# Side-chain swaps in a minibinder against a predicted Armatimonadota amino acid aldolase or racemase

Target sequence, possibly one domain of the protein: MKYHALDTPALLVDRDRLEANLHNMAELTRCHGKMLRPHAKTHKTPEIAQMQLAAGAVGLTVAKLGEAEVFAEAGCTDIFIANQIVGEQKLERLVRLARQCTLRVGVDSLEVAVPLSEAARRAGVRVGVRLEVDTGLHRAGVRTKEEAIALAHALAKLPNLELDGIFTYEGHLYQANSDQERAIAIARMSETLADLRESLVRQGFAISVTSVGSTPGARFTAPVPGLDELRCGVYVFNDRMQVARGAPKESCALTVLTTVISVRPDGRVIVDAGTKALASDKPFADQTMGEVLEDTSLRFVAASEEHGHLQAEGGTRLRVGDKVRIVPNHACTCVNLHERMYVVKGEEVEDVWEIRARGKFL

Starting binder, 71 residues: SEFEELLEKFLEKLKKNPEDFEKAFKEFLEEFMELLEKHKGDPSDWRRARRILYIAVIVFRVVLEEQKRKR

The site is a target helix running from D179 to R202, together with F220 and the loop residues S178 and P223 to P225. A183, A187, F220 and the P223 loop offer a nonpolar surface, while E191, D195 and E198 form an acidic stretch. The binder meets the site mainly with its helices 1 and 3. Throughout, residues numbered 178 and above are the target's, and those up to 71 are the binder's.

All structures and outcomes here are computed, and none has been confirmed by experiment.

## L14->Y + R51->E

If L14->Y + R51->E is introduced, binding is predicted to weaken. In the starting design, binder L14 has a backbone hydrogen bond with target Q180, and R51 forms a salt bridge with E191 while resting against A194. The mutant cannot be placed reliably on the target. A glutamate facing E191 probably brings repulsion, although the tyrosine may also contribute.

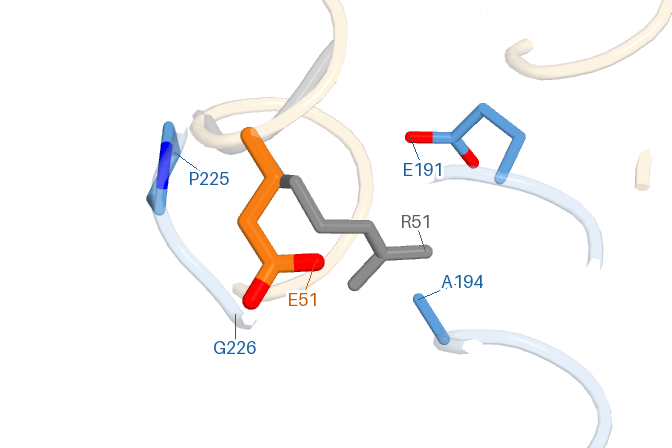
R51->E overlaid on the earlier pose near target E191, A194 and P225, with the old side chain gray, the new one orange and target residues blue. The close-ups each come from a single predicted structure, whose polar contacts are dashed; the text goes by what most predictions agree on, which may be fewer bonds.

## V62->E + V63->Y + E66->Y

The V62->E + V63->Y + E66->Y mutant is expected to bind less tightly than the starting design. Binder V62 originally lies against D179, A183 and F220, V63 touches Q180, and E66 hydrogen bonds to the backbone of D179 and Q180. No dependable binding geometry emerges afterwards. Putting a charge into a largely nonpolar spot and removing a backbone-binding carboxylate are both plausible costs.

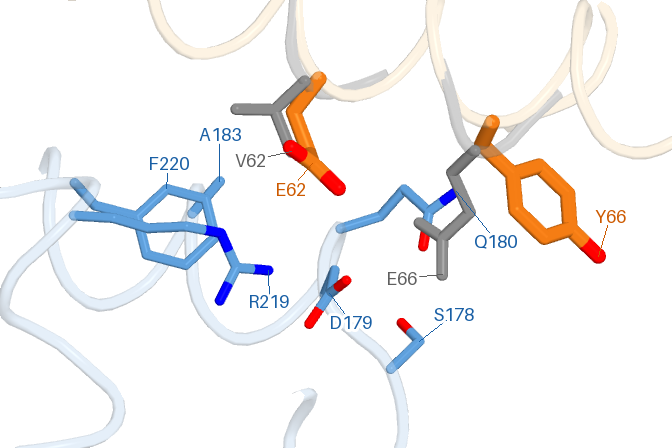
V62->E + E66->Y beside target D179, Q180, A183 and F220.

## R51->W + R69->K

With R51->W + R69->K, the binder is predicted to underperform the starting design. Both arginines make salt bridges, R51 with target E191 and R69 with D179, and the mutant's contacts are uncertain. Lysine keeps the positive charge whereas tryptophan trades it for a bulky ring, making position 51 the likelier cause.

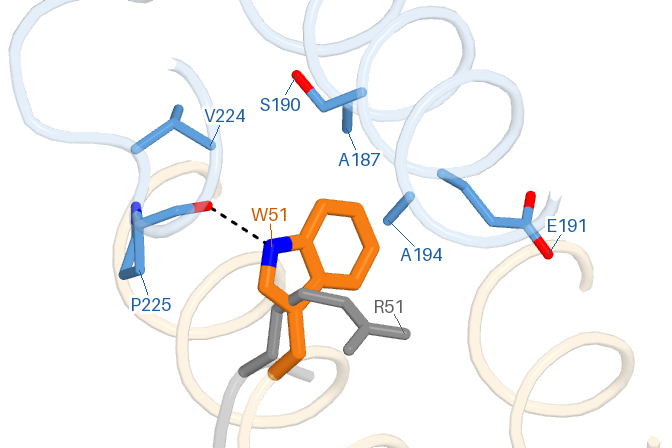
R51->W among target S190, E191, A194 and V224.

## R51->W

If R51->W is introduced alone, predicted binding again weakens. The model finds no convincing placement, so this swap is enough to do harm with R69 intact. The likely reason is that an indole cannot replace arginine's charge pairing with target E191. The starting sequence remains the best design so far.

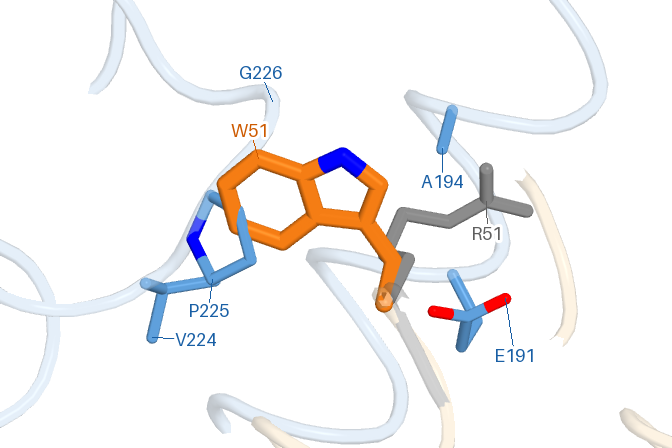
R51->W overlaid on the earlier pose near target E191, A194, V224 and P225.

## E4->Q

The E4->Q mutant is expected to bind far more tightly than the starting design. On binder helix 1, E4 holds a negative charge close to target E191 and D195. Glutamine is nearly the same size but neutral, and its amide can donate hydrogen bonds. Q4 touches and hydrogen bonds to both acids, and binder R48 gains a salt bridge with D195. Turning repulsion into attraction probably explains the gain. The swap is carried forward.

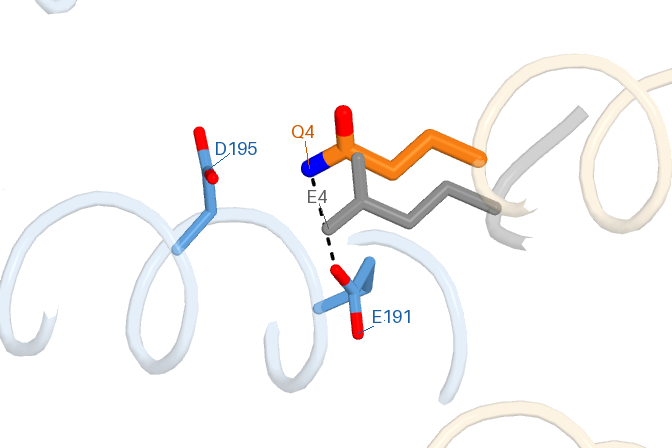
E4->Q beside target E191 and D195.

## I55->L + I58->M

With I55->L + I58->M, the binder is predicted to outperform the best design so far. In the middle of helix 3, L55 keeps isoleucine's contacts with target A187 and V224 and adds S190 and E191. Position 58 shifts from P223 and V224 to A187. Nearby, binder Y54 gains contact with V224, and V59 with I184. Side chains without a branch at the beta carbon may fit this surface better, though neither swap is tested alone. Both are kept.

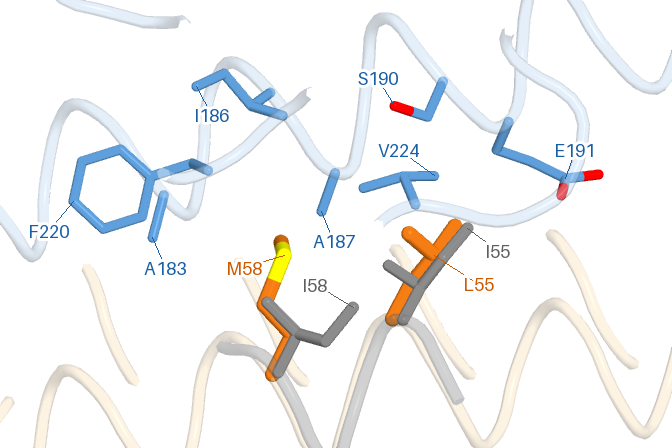
I55->L + I58->M with target A187, S190, E191 and V224.

## Q4->H + I52->Y + L55->V

If Q4->H + I52->Y + L55->V is introduced, binding is predicted to weaken sharply. H4 still touches target E191 but loses both of glutamine's hydrogen bonds, and the shorter V55 no longer reaches S190 or E191. Binder L11, R48 and Y54 also lose contacts. Y52 adds a hydrogen bond to E191, which apparently cannot make up for these losses.

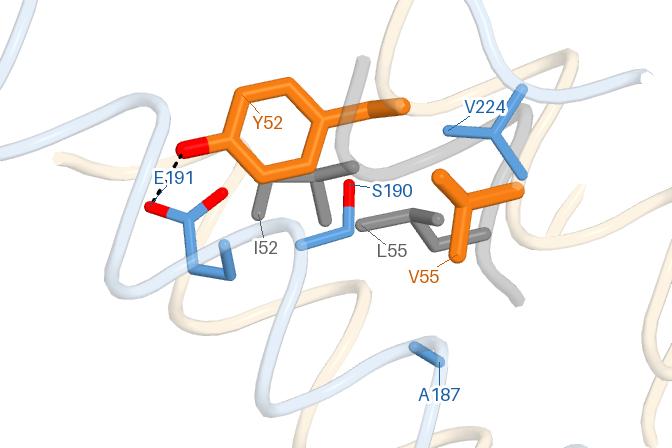
I52->Y + L55->V against target A187, S190, E191 and V224.

## R51->V + R69->N

The R51->V + R69->N mutant is expected to bind less tightly than the best design so far. Binder R51 by now pairs with both E191 and E198 and lies against A194, while R69 only grazes D179. Neither replacement holds a lasting contact. Position 51 gives up much more, which again suggests that the acidic stretch favors a long, positive side chain there.

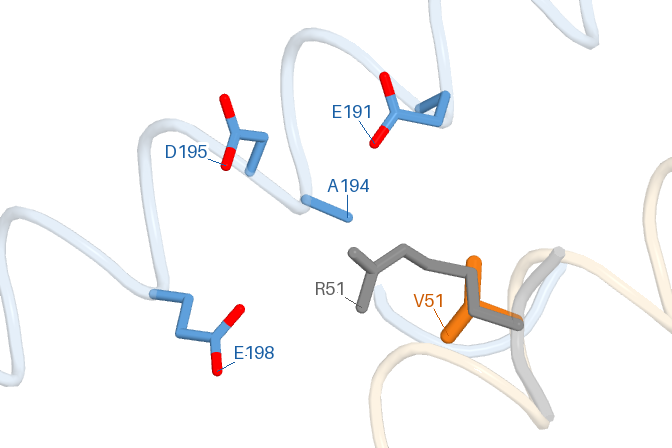
R51->V near target E191, A194, D195 and E198.

## L7->M + M58->F + V59->R

With L7->M + M58->F + V59->R, the binder is predicted to fall far below the best design so far. Beforehand, L7 touches target E191, M58 touches A187, and V59 sits against A183 and I184. The mutant has no trustworthy bound arrangement. Arginine may be too large and polar for valine's place, and a rigid ring may fit less easily than methionine.

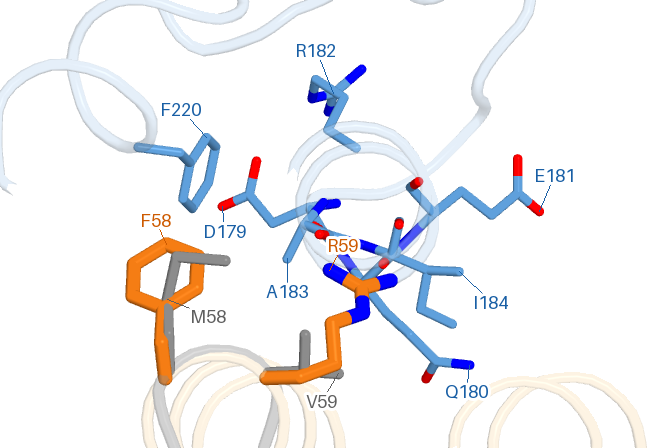
M58->F + V59->R overlaid on the earlier pose near target Q180, A183, I184 and F220.

## Q4->Y + V63->H + E66->L

If Q4->Y + V63->H + E66->L is introduced, predicted binding becomes much weaker. Y4 still touches target E191, and H63 and L66 still touch Q180, now joined by V62. However, the hydrogen bonds made by Q4 and E66 disappear, as does the one between binder L14 and Q180. Contact alone seems a poor substitute for polar pairing at the two ends of the site.

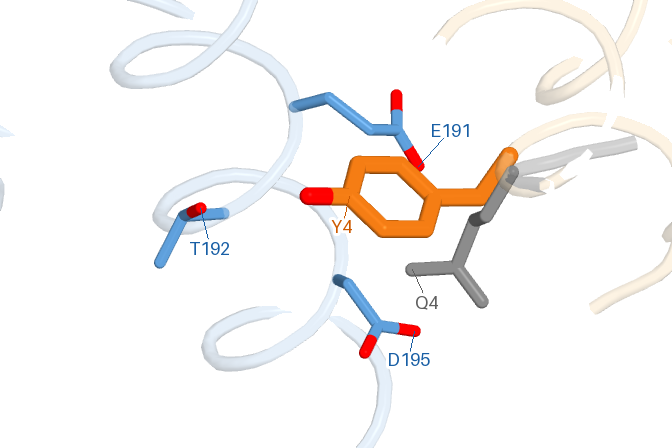
Q4->Y beside target E191, T192 and D195.

## Q4->R + E8->A + V62->L

The Q4->R + E8->A + V62->L mutant is expected to bind less tightly than the best design so far. R4 replaces glutamine's hydrogen bonds with salt bridges to E191 and D195, a chemically sensible match. But A8 gives up the salt bridge with target R188, L62 loses D179, and binder L14, R48 and M58 lose contacts too. These costs may mask any benefit from the arginine.

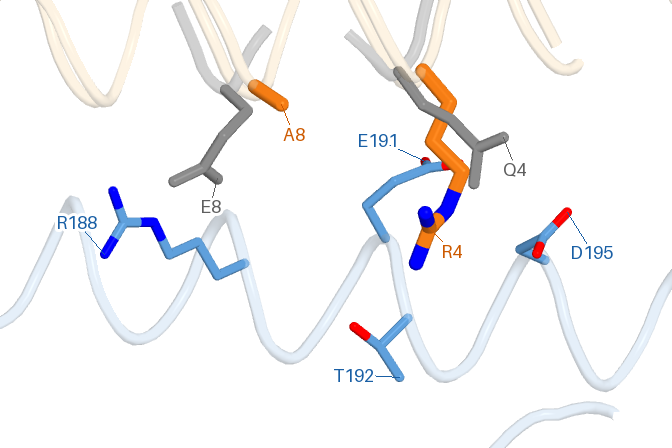
Q4->R + E8->A with target R188, E191 and D195.

## R48->E + R51->P + L55->I

With R48->E + R51->P + L55->I, the binder is predicted to underperform the best design so far by a wide margin. The swaps remove the arginines that pair with target E191, D195 and E198 and return position 55 to isoleucine. The resulting complex is too uncertain to read. Glutamate probably repels the acidic stretch, and proline, lacking a backbone amide hydrogen, may distort helix 3.

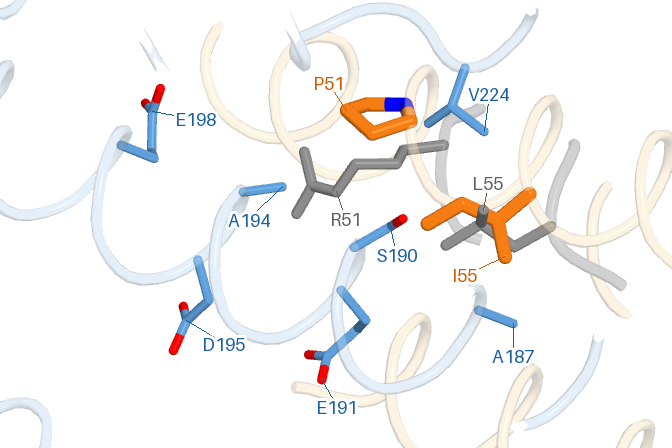
R51->P + L55->I near target A187, E191, A194, E198 and V224.

## L7->E + V62->T + E66->W

If L7->E + V62->T + E66->W is introduced, binding is predicted to weaken greatly. Where L7 rests against target E191, E7 brings a like charge. T62 keeps A183 and F220 but loses D179, and W66 merely brushes D179, without glutamate's hydrogen bonds to the target backbone. Repulsion at one end and a lost anchor at the other probably add up.

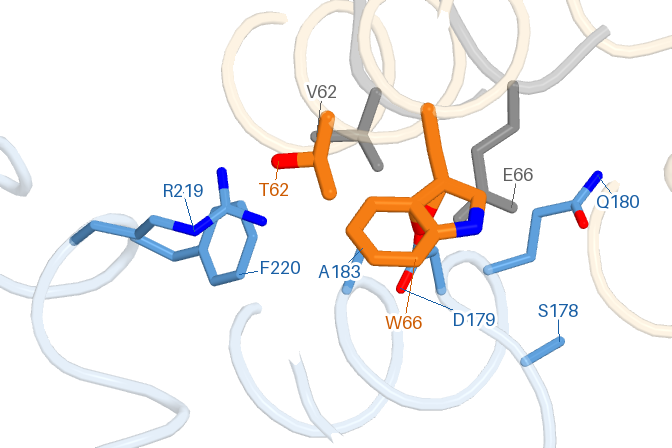
V62->T + E66->W beside target D179, Q180, A183 and F220.

## L11->W + L14->E

The L11->W + L14->E mutant is expected to bind far less tightly than the best design so far. W11 touches the same target residues as leucine, I184, A187 and R188, while E14 loses the link to Q180. Further along helix 1, Q4 loses its hydrogen bond to D195 and L7 its contact with E191. The large indole may lever the helix away, but its effect cannot be separated from the glutamate's.

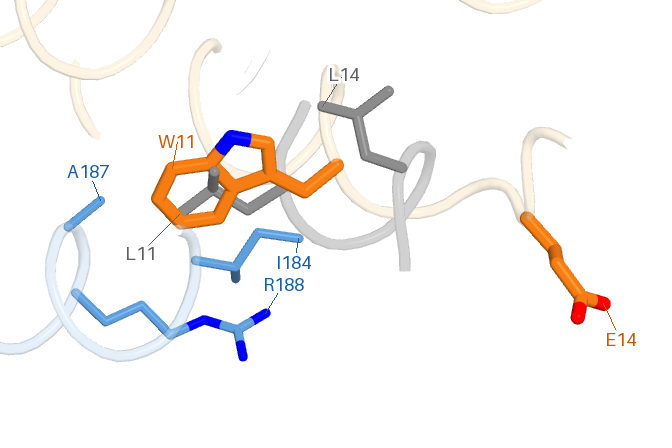
L11->W + L14->E with target I184, A187 and R188.

## S44->D

With S44->D, the binder is predicted to perform about like the best design so far. Neither serine nor aspartate keeps contact with the target from this spot on helix 3. Binder Q4 gains packing against D195 and R48 loses its salt bridge to it, suggesting that this particular bridge is dispensable. The swap is not kept.

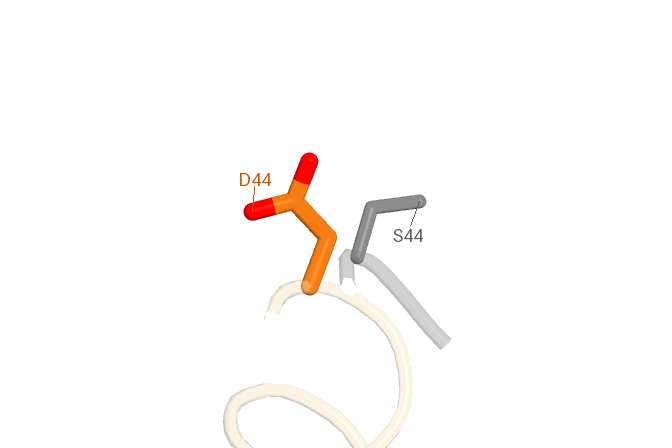
S44->D, with no target residue close enough to be drawn.

## L14->V + K15->A + Y54->F

If L14->V + K15->A + Y54->F is introduced, binding is predicted to improve. A15 removes a positive charge near target R188. F54 gives up tyrosine's hydrogen bond to the P223 backbone and lies against P223, V224 and P225. V14 and A15 only skim Q180 and I184, and binder E66 gains contact with S178.

Position 14 loses its hydrogen bond, and binder L11 and E12 lose their contacts with R188, so none of these appears essential. Reduced repulsion and a better fit on the nonpolar loop may explain the gain, but the credit cannot be divided. All three swaps are kept.

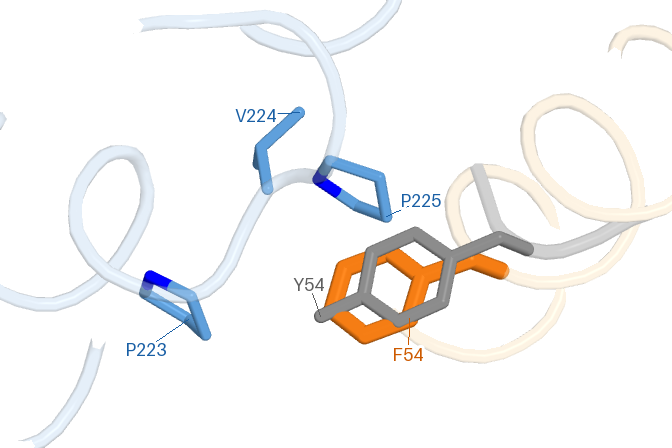
Y54->F against target P223, V224 and P225.

## E4->Q + L14->V + K15->A + Y54->F + I55->L + I58->M

These six swaps make the best design overall, which has a confidently modelled interface and is predicted to bind far better than the start.

Final sequence: SEFQELLEKFLEKVAKNPEDFEKAFKEFLEEFMELLEKHKGDPSDWRRARRILFLAVMVFRVVLEEQKRKR

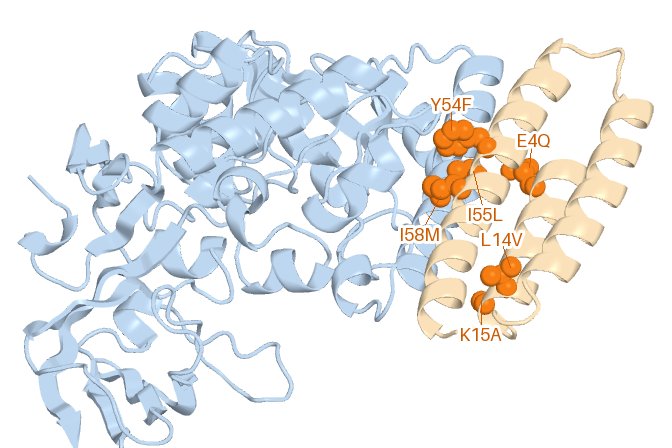
The whole final complex, with the target pale blue, the binder pale orange and the side chains that differ from the start as orange spheres.

## What the predictions favor

At the target's acidic stretch, the predictions favor hydrogen bond donors and positive charge. The clearest evidence, from single swaps, supports glutamine at binder position 4, facing E191 and D195, and arginine at 51, which pairs with E191 and E198. Binder R48 adds a salt bridge with E198, while E8 complements target R188.

In the middle of the site, the preference is for nonpolar side chains: binder L11, L55 and M58 around A187, F54 on the P223 loop, and compact valines at 59 and 62 by A183. At the start of the target helix, binder E66 accepts hydrogen bonds from the backbone of D179 and Q180. These preferences rest on combined swaps and are less certain individually.

The predictions argue against acids facing E191 at binder positions 4, 7 and 51, and against replacing R51 with an uncharged residue. More tentatively, they disfavor charges at 59 and 62, large rings at 11 and 58, hydrophobic replacements for E66, and proline within helix 3.